Nanobody design against a TusA family sulfurtransferase

The target was a sulfurtransferase TusA family protein from the Terrabacteria group.

Target sequence: MSASVEELKAIATPVVVDARGVSCPGPILAAKKQIAGVTVGNVMEVLATDSGTLKDIPAWCRKMGHDFLGSFEEAGAIHLFLRKAK

Starting nanobody, numbered sequentially along the chain: QVQLQESGGGTVQPGGSLKLSCSAAPEISSNIAKMGWFRQAPGQEREFVAGIRWLSGSTYYADSVKGRFTISRDNAMNAVYLQMNSVKAEDTAVYYCAAELIIPYGGTREETLYWGQGTQVTVSS

The predicted pose of the binder on its target:
């Protein structure tokens, strides 16, 4: 179940990873690299421009057992939010 | 080279007010993801006080300071302020400014974390 844009913007302390201007599979690779440094229960935000991330990041979260919280587009970027579940 | 510079610390009476400031060096200010304040009293662990998520402007507070402290940022988006009102003896601590940048593609989180050197706040009766 995806959170609203207002709920996503209210997330307190997301780790933010830049993958803007990077084509698939770069955004997944960036998420995979940084998720190890995220504490279980904490949120990672990925910044992207490749629309394929809207399909790829949620699928990766399902595979890894992480919680995909939702996404929105703003100022030419896609903001994707996920919580490390394990 | 100092990347975060705190100011505004000092001595204040219980119930009084004090405003802390922290400026970010130009090298980091354009990529800030979040910025805020922590504090450490003698013999205690450093604890979160207040923070602001840079892109949305959303603010966050420790329960112990809610309703008394306000975090804000300047229009140039290179500084944060902590307005401390109705201060109490337990607010006595060294206050640290902290910033975390957006992690660049291919980078590491540790390279994006910055701390100031701290500014002393003393609440004395």
């Amino acid at each position: 179940m995806s959170a609203s844009v207002e709920e996503l913007k209210a997330i307190a302390t997301p780790v933010v990873v830049d993958a803007r201007g990077v084509s698939c599979p770069g955004p997944i690779l960036a998420a995979k690299k940084q998720i190890a440094g995220v504490t279980v229960g904490n949120v990672m935000e990925v910044l992207a421009t490749d629309s394929g991330t809207l399909k790829d990041i949620p699928a990766w979260c399902r595979k890894m057992g992480h919680d995909f919280l939702g996404s929105f587009e703003e100022a030419g970027a896609i903001h994707l939010f996920l919580r490390k579940a394990k | 080279q100092v990347q975060l510079q705190e100011s505004g610390g000092g001595t204040v009476q219980p119930g009084g007010s004090l405003k802390l400031s922290c400026s970010a060096a130009p090298e980091i200010s354009s990529n800030i993801a979040k910025m805020g304040w922590f504090r450490q009293a003698p013999g205690q662990e450093r604890e979160f006080v207040a923070g602001i998520r840079w892109l949305s402007g959303s603010t966050y507070y420790a329960d112990s300071v809610k309703g008394r402290f306000t975090i804000s940022r300047d229009n140039a988006m290179n500084a944060v302020y902590l307005q401390m009102n109705s201060v109490k003896a337990e607010d006595t601590a060294v206050y640290y400014c902290a910033a975390e940048l957006i992690i660049p593609y291919g980078g590491t989180r540790e390279e994006t974390l910055y701390w100031g050197q701290g500014t002393q706040v003393t609440v004395s009766s």

All structures and binding changes described here were computed predictions, and none was measured.

Trial 1. Predicted affinity after G107Y stood below that of the incumbent, the starting design. The substitution put an aromatic ring on a flexible CDR3 glycine. Neither version docked with confidence, so contacts could not explain the decline.

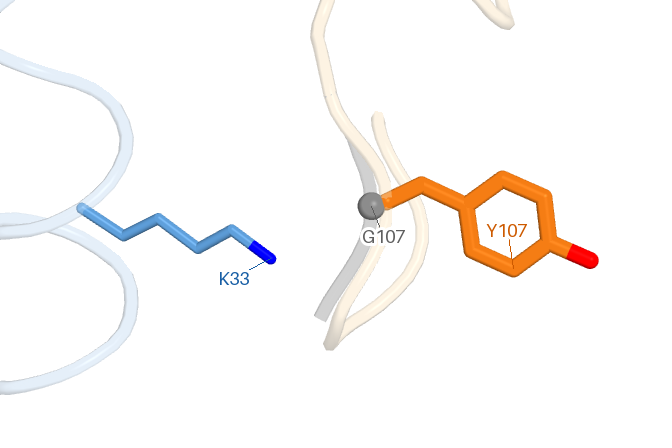
G107Y near target Lys33, with the old side chain in gray, the new one in orange and target residues in blue. The close-ups each come from a single predicted structure, whose polar contacts are dashed; some don't hold up in repeat predictions, and the text doesn't count them.

Trial 2. K34P, in CDR1, weakened predicted affinity. Proline removed a positive charge and constrained the backbone, but the binding mode stayed uncertain and the cause was unresolved.

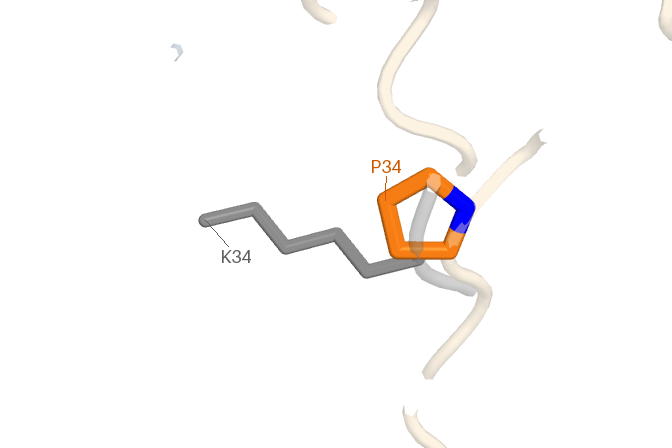
K34P, with the old binder laid onto the new pose and no target residue close enough to draw.

Trial 3. For the Y105I variant, expected binding was on par with the incumbent's. Without a reliable pose, this exchange of ring for branched chain said little about what the CDR3 position needed. The starting design stayed.

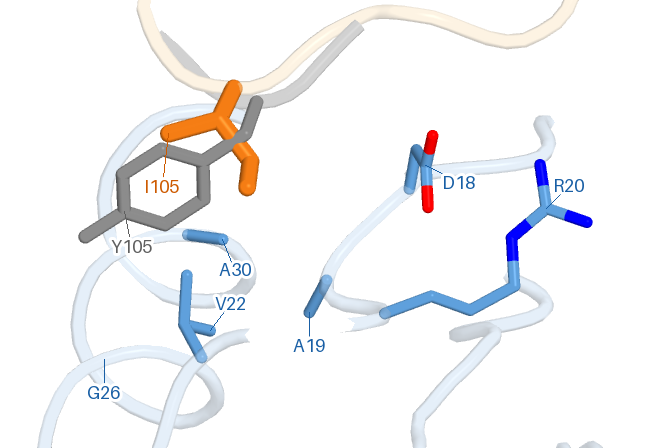
Y105I with target Asp18, Ala19, Arg20, Val22, Gly26 and Ala30.

Trial 4. Modelled affinity after L113N rose above the incumbent's, and the variant replaced it. Where the leucine version had no dependable placement, Asn113 in CDR3 rested against target Thr13. A small amide may have suited this polar loop residue better than a hydrocarbon did.

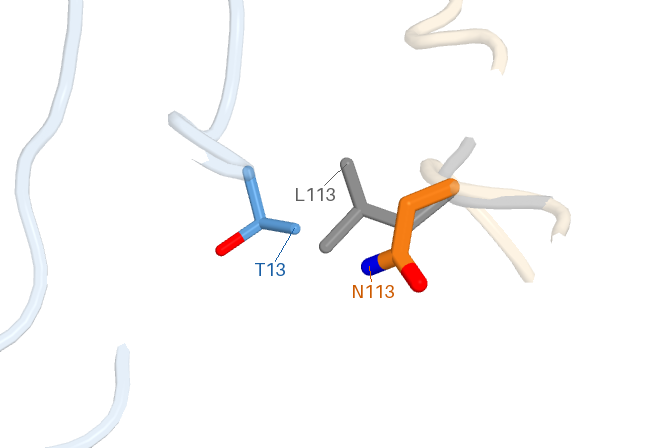
L113N beside target Thr13, with the old binder laid onto the new pose.

Trial 5. K34R and R53L together greatly improved predicted affinity, and both were carried forward. Binder Lys34 had hydrogen-bonded to the target backbone at Lys9 and Ile11, whereas Arg34 formed a salt bridge with target Glu45. That acid had previously paired with Arg53 in CDR2, which also touched target Lys9 and hydrogen-bonded to His79. Leu53 instead packed against Lys9 and Phe72, and binder Glu100 gained a hydrogen bond to the Thr13 backbone. The salt bridge had thus passed to CDR1, plausibly freeing position 53 for nonpolar packing, though neither substitution could be credited alone.

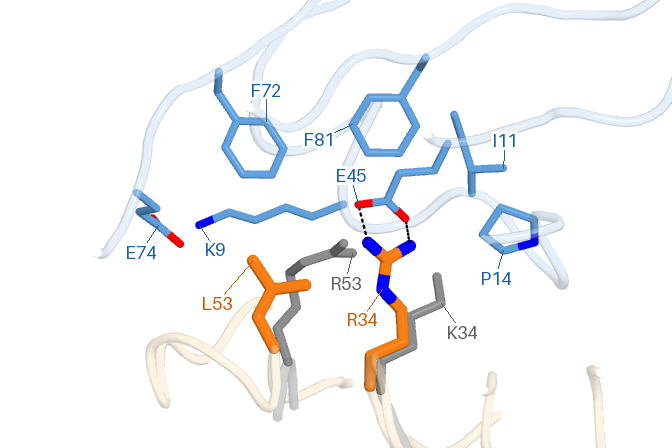
K34R and R53L with target Lys9, Ile11, Pro14, Glu45, Phe72, Glu74 and Phe81.

Trial 6. For I102L, expected binding was far weaker than the incumbent's. Ile102 in CDR3 had lain against Asp18 and Leu47 on the target's strands, and with leucine the complex lost its defined pose. Since these side chains are isomers, shape or isoleucine's preference for extended backbone probably mattered.

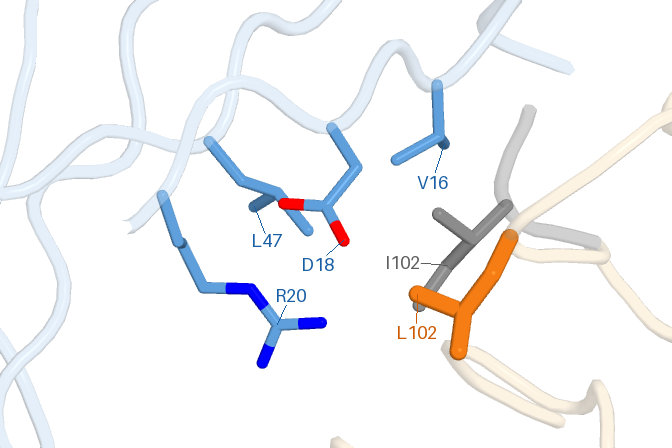
I102L laid onto the earlier design's pose, with target Val16, Asp18, Arg20 and Leu47.

Trial 7. Computed affinity after Y60L fell far below the incumbent's. Tyr60 in CDR2 had packed on target Lys9 and hydrogen-bonded to its backbone. Leu60 touched Glu6, Lys9 and Ala10 along that helix but could offer no hydroxyl. The bond from binder Glu100 to Thr13 also disappeared. Broader packing, even with binder Asp63 no longer near the like-charged Glu6, apparently could not replace those polar contacts.

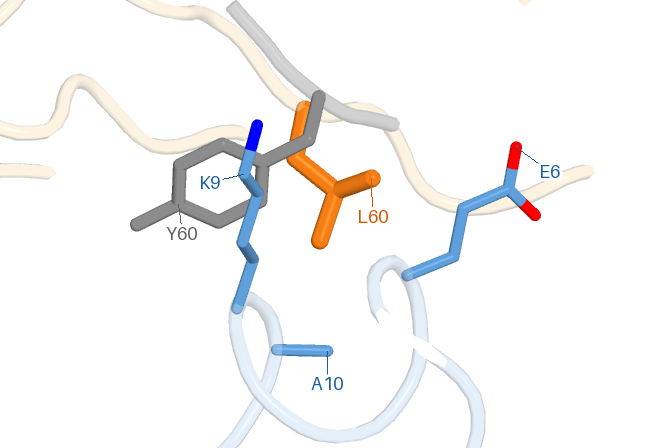
Y60L with target Glu6, Lys9 and Ala10.

Trial 8. S58A with I103L sharply weakened predicted affinity. Ser58 in CDR2 had hydrogen-bonded to target Lys9 and Glu74, while Ile103 in CDR3 had paired backbone to backbone with Val16 and Asp18 and leaned on Gln34. The variant could not be placed reliably. Losing the hydroxyl, losing a strand-favoring side chain, or both could have been responsible.

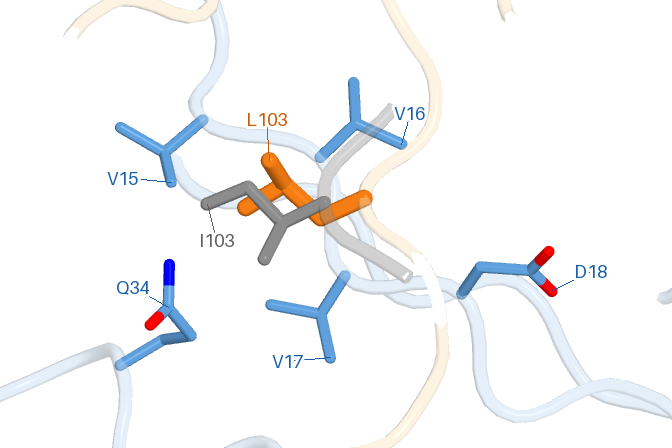
I103L with target Val15, Val16, Val17, Asp18 and Gln34.

Trial 9. The L53F variant was expected to bind much more weakly than the incumbent. Phe53 kept leucine's contacts with target Lys9 and Phe72 and reached Glu74 and His79 as well. Binder Arg34 gained a bond to the Lys9 backbone and Trp115 met Ala12, but Ser56 stopped packing on Glu74. The added contacts did not explain the drop, although the ring may have crowded CDR2.

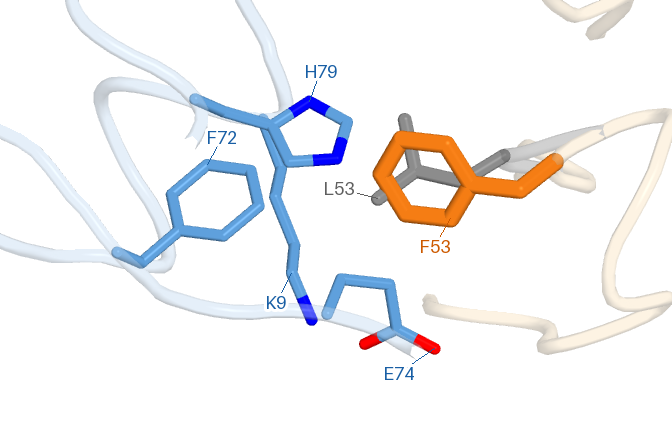
L53F with target Lys9, Phe72, Glu74 and His79.

Trial 10. Predicted affinity after R34G stood far below the incumbent's. Glycine removed the side chain that had formed the salt bridge with target Glu45, and no convincing pose remained. This suggested that Arg34 anchored the interface, though added backbone flexibility could also have contributed.

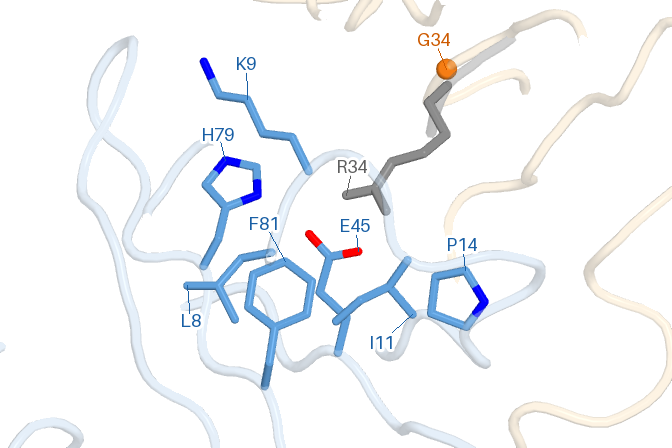
R34G laid onto the earlier design's pose, with target Leu8, Lys9, Ile11, Pro14, Glu45, His79 and Phe81.

Trial 11. P104F greatly reduced modelled affinity. Pro104 had only grazed target Asp18, yet the phenylalanine variant no longer docked with confidence. Proline may have shaped CDR3 for pairing with the target strand, or the larger ring may have lacked room.

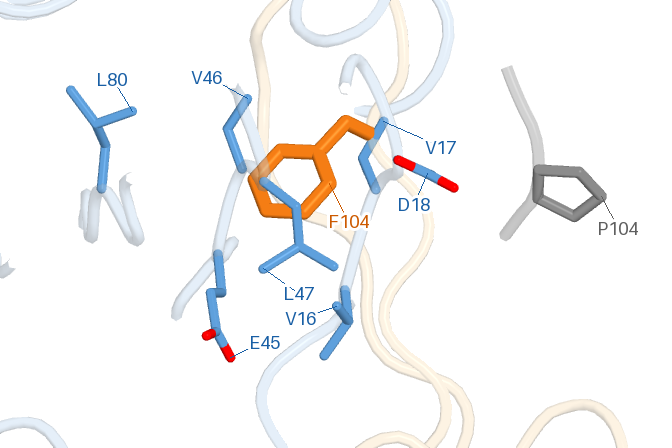
P104F laid onto the earlier design's pose, with target Val16, Val17, Asp18, Glu45, Val46, Leu47 and Leu80.

Trial 12. For E100T, expected binding was stronger than the incumbent's, and the substitution was kept. Glu100 in CDR3 had touched target Thr13 and Pro14 and hydrogen-bonded to the Thr13 backbone. Thr100 retained only the Pro14 contact, but binder Asn113 took over bonding to Thr13, Ile102 gained packing on Val16, and Trp115 met Ala12. A shorter, uncharged residue seemed to let its neighbors settle against this uncharged stretch.

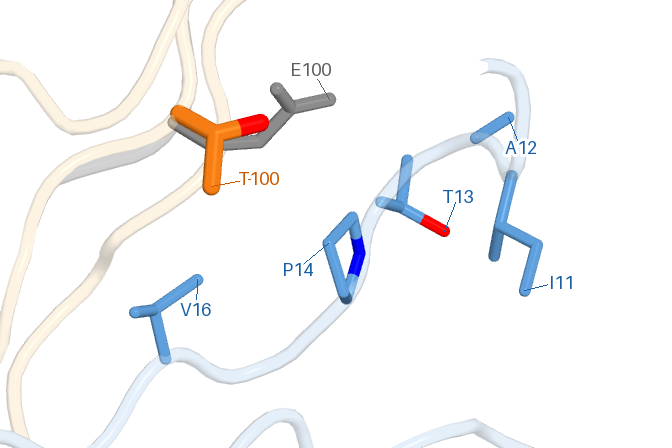
E100T with target Ile11, Ala12, Thr13, Pro14 and Val16.

Trial 13. Computed affinity after R109S and N113V stood below the incumbent's. Arg109 in CDR3 had brushed target Val15 and Gln34, whereas serine made no lasting contact. Val113 still touched Thr13 but lacked asparagine's hydrogen bonds to the Thr13 and Pro14 backbone. Binder Ile102 lost Val16 and Trp115 lost Ala12, while Arg34, Ser58 and Tyr60 gained contacts around target Lys9 to Ile11. The missing amide was a plausible cause, but it was not tested separately.

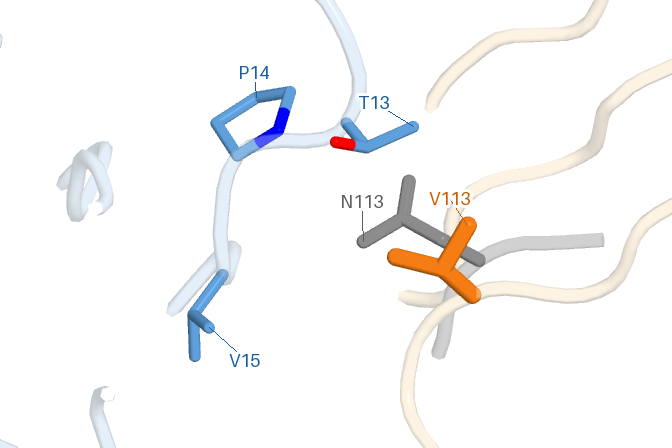
N113V with target Thr13, Pro14 and Val15.

Trial 14. G106S left predicted affinity about the same, and the incumbent stayed. The backbone of Gly106 in CDR3 had hydrogen-bonded to target Lys33, which Ser106 only skimmed. That bond appeared dispensable.

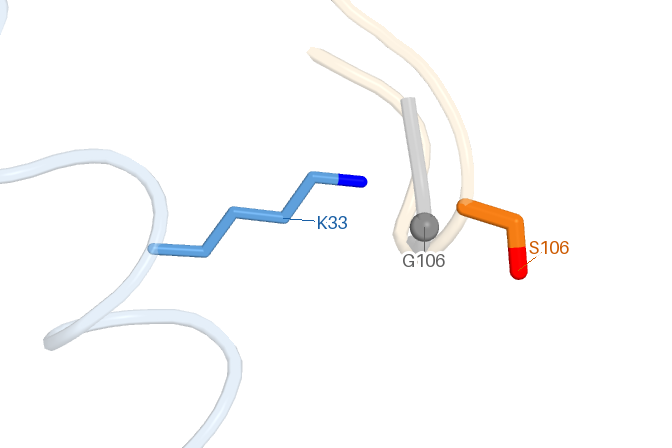
G106S beside target Lys33.

Trial 15. With L53Y and I103G, expected binding was far weaker than the incumbent's. Tyr53 added target His79 to leucine's contacts, while Gly103 kept the backbone pairing with Val16 but lost Asp18 and Gln34. Binder Arg34 traded its Glu45 salt bridge for contacts at Lys9, Ile11 and Pro14. Binder Tyr105 also lost its backbone bond to Asp18, and Leu55 left Arg20. Both a crowded position 53 and a loosened CDR3 were possible causes.

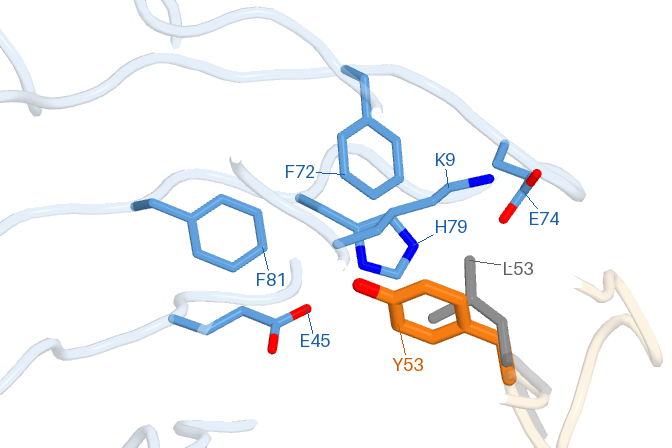
L53Y with target Lys9, Glu45, Phe72, Glu74, His79 and Phe81.

Trial 16. Predicted affinity after L101H and Y105R stood far below the incumbent's. Leu101 in CDR3 had made only slight contact with target Val16. Tyr105 had paired with the Asp18 backbone and packed across Asp18, Ala19, Val22, Gly26 and Ala30. Neither replacement held a steady contact, the pose shifted, and binder Leu55 and Gly106 let go of Arg20 and Lys33. Arginine probably suited tyrosine's largely nonpolar patch poorly, although His101 may have contributed.

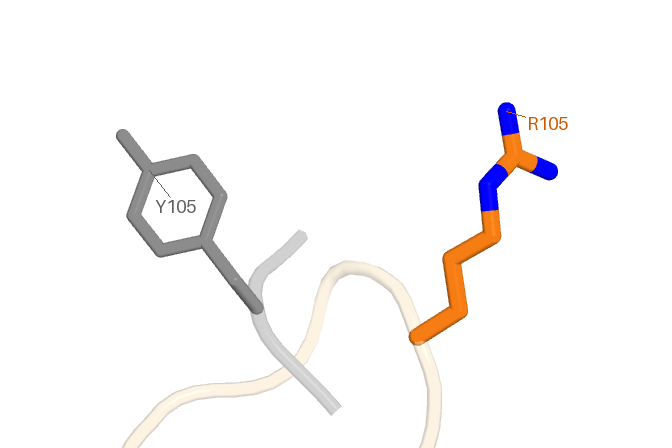
Y105R, with the old binder laid onto the new pose and no target residue close enough to draw.

The best design came from trial 12 and carried K34R, R53L, E100T and L113N. Its predicted binding was far stronger than the starting design's, and its interface was modelled with confidence.

Final sequence: QVQLQESGGGTVQPGGSLKLSCSAAPEISSNIARMGWFRQAPGQEREFVAGILWLSGSTYYADSVKGRFTISRDNAMNAVYLQMNSVKAEDTAVYYCAATLIIPYGGTREETNYWGQGTQVTVSS

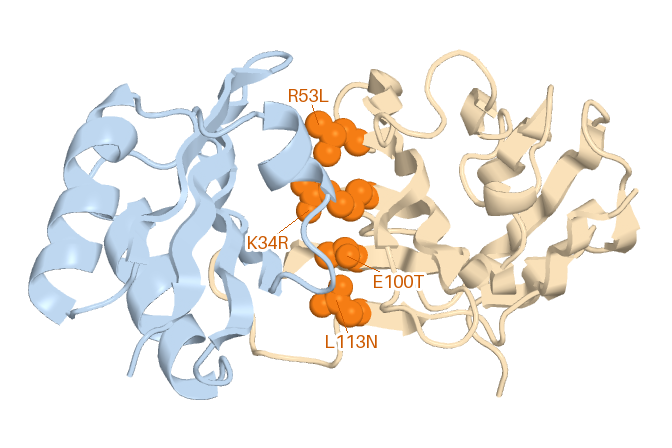
The final complex, with the target in pale blue, the binder in pale orange and side chains that differ from the start as orange spheres.

The predictions favored a CDR3 that paired with the target strand at Val16 and Asp18, with isoleucines at 102 and 103, proline at 104, and Tyr105 covering the patch from Ala19 to Ala30. Around target Thr13 and Pro14 they favored compact, neutral polar residues, Thr100 and Asn113. Elsewhere they favored Arg34 opposite Glu45, a medium-sized aliphatic residue at 53 against Lys9 and Phe72, and Tyr60 bonding to the Lys9 backbone. Support for Ile103 and Tyr105, as for Ser58 beside Glu74, rested on contacts and paired substitutions. Position 106 tolerated serine. The predictions argued against aromatic rings at 53 or 104, leucine at 60 or 102, and glycine or proline at 34.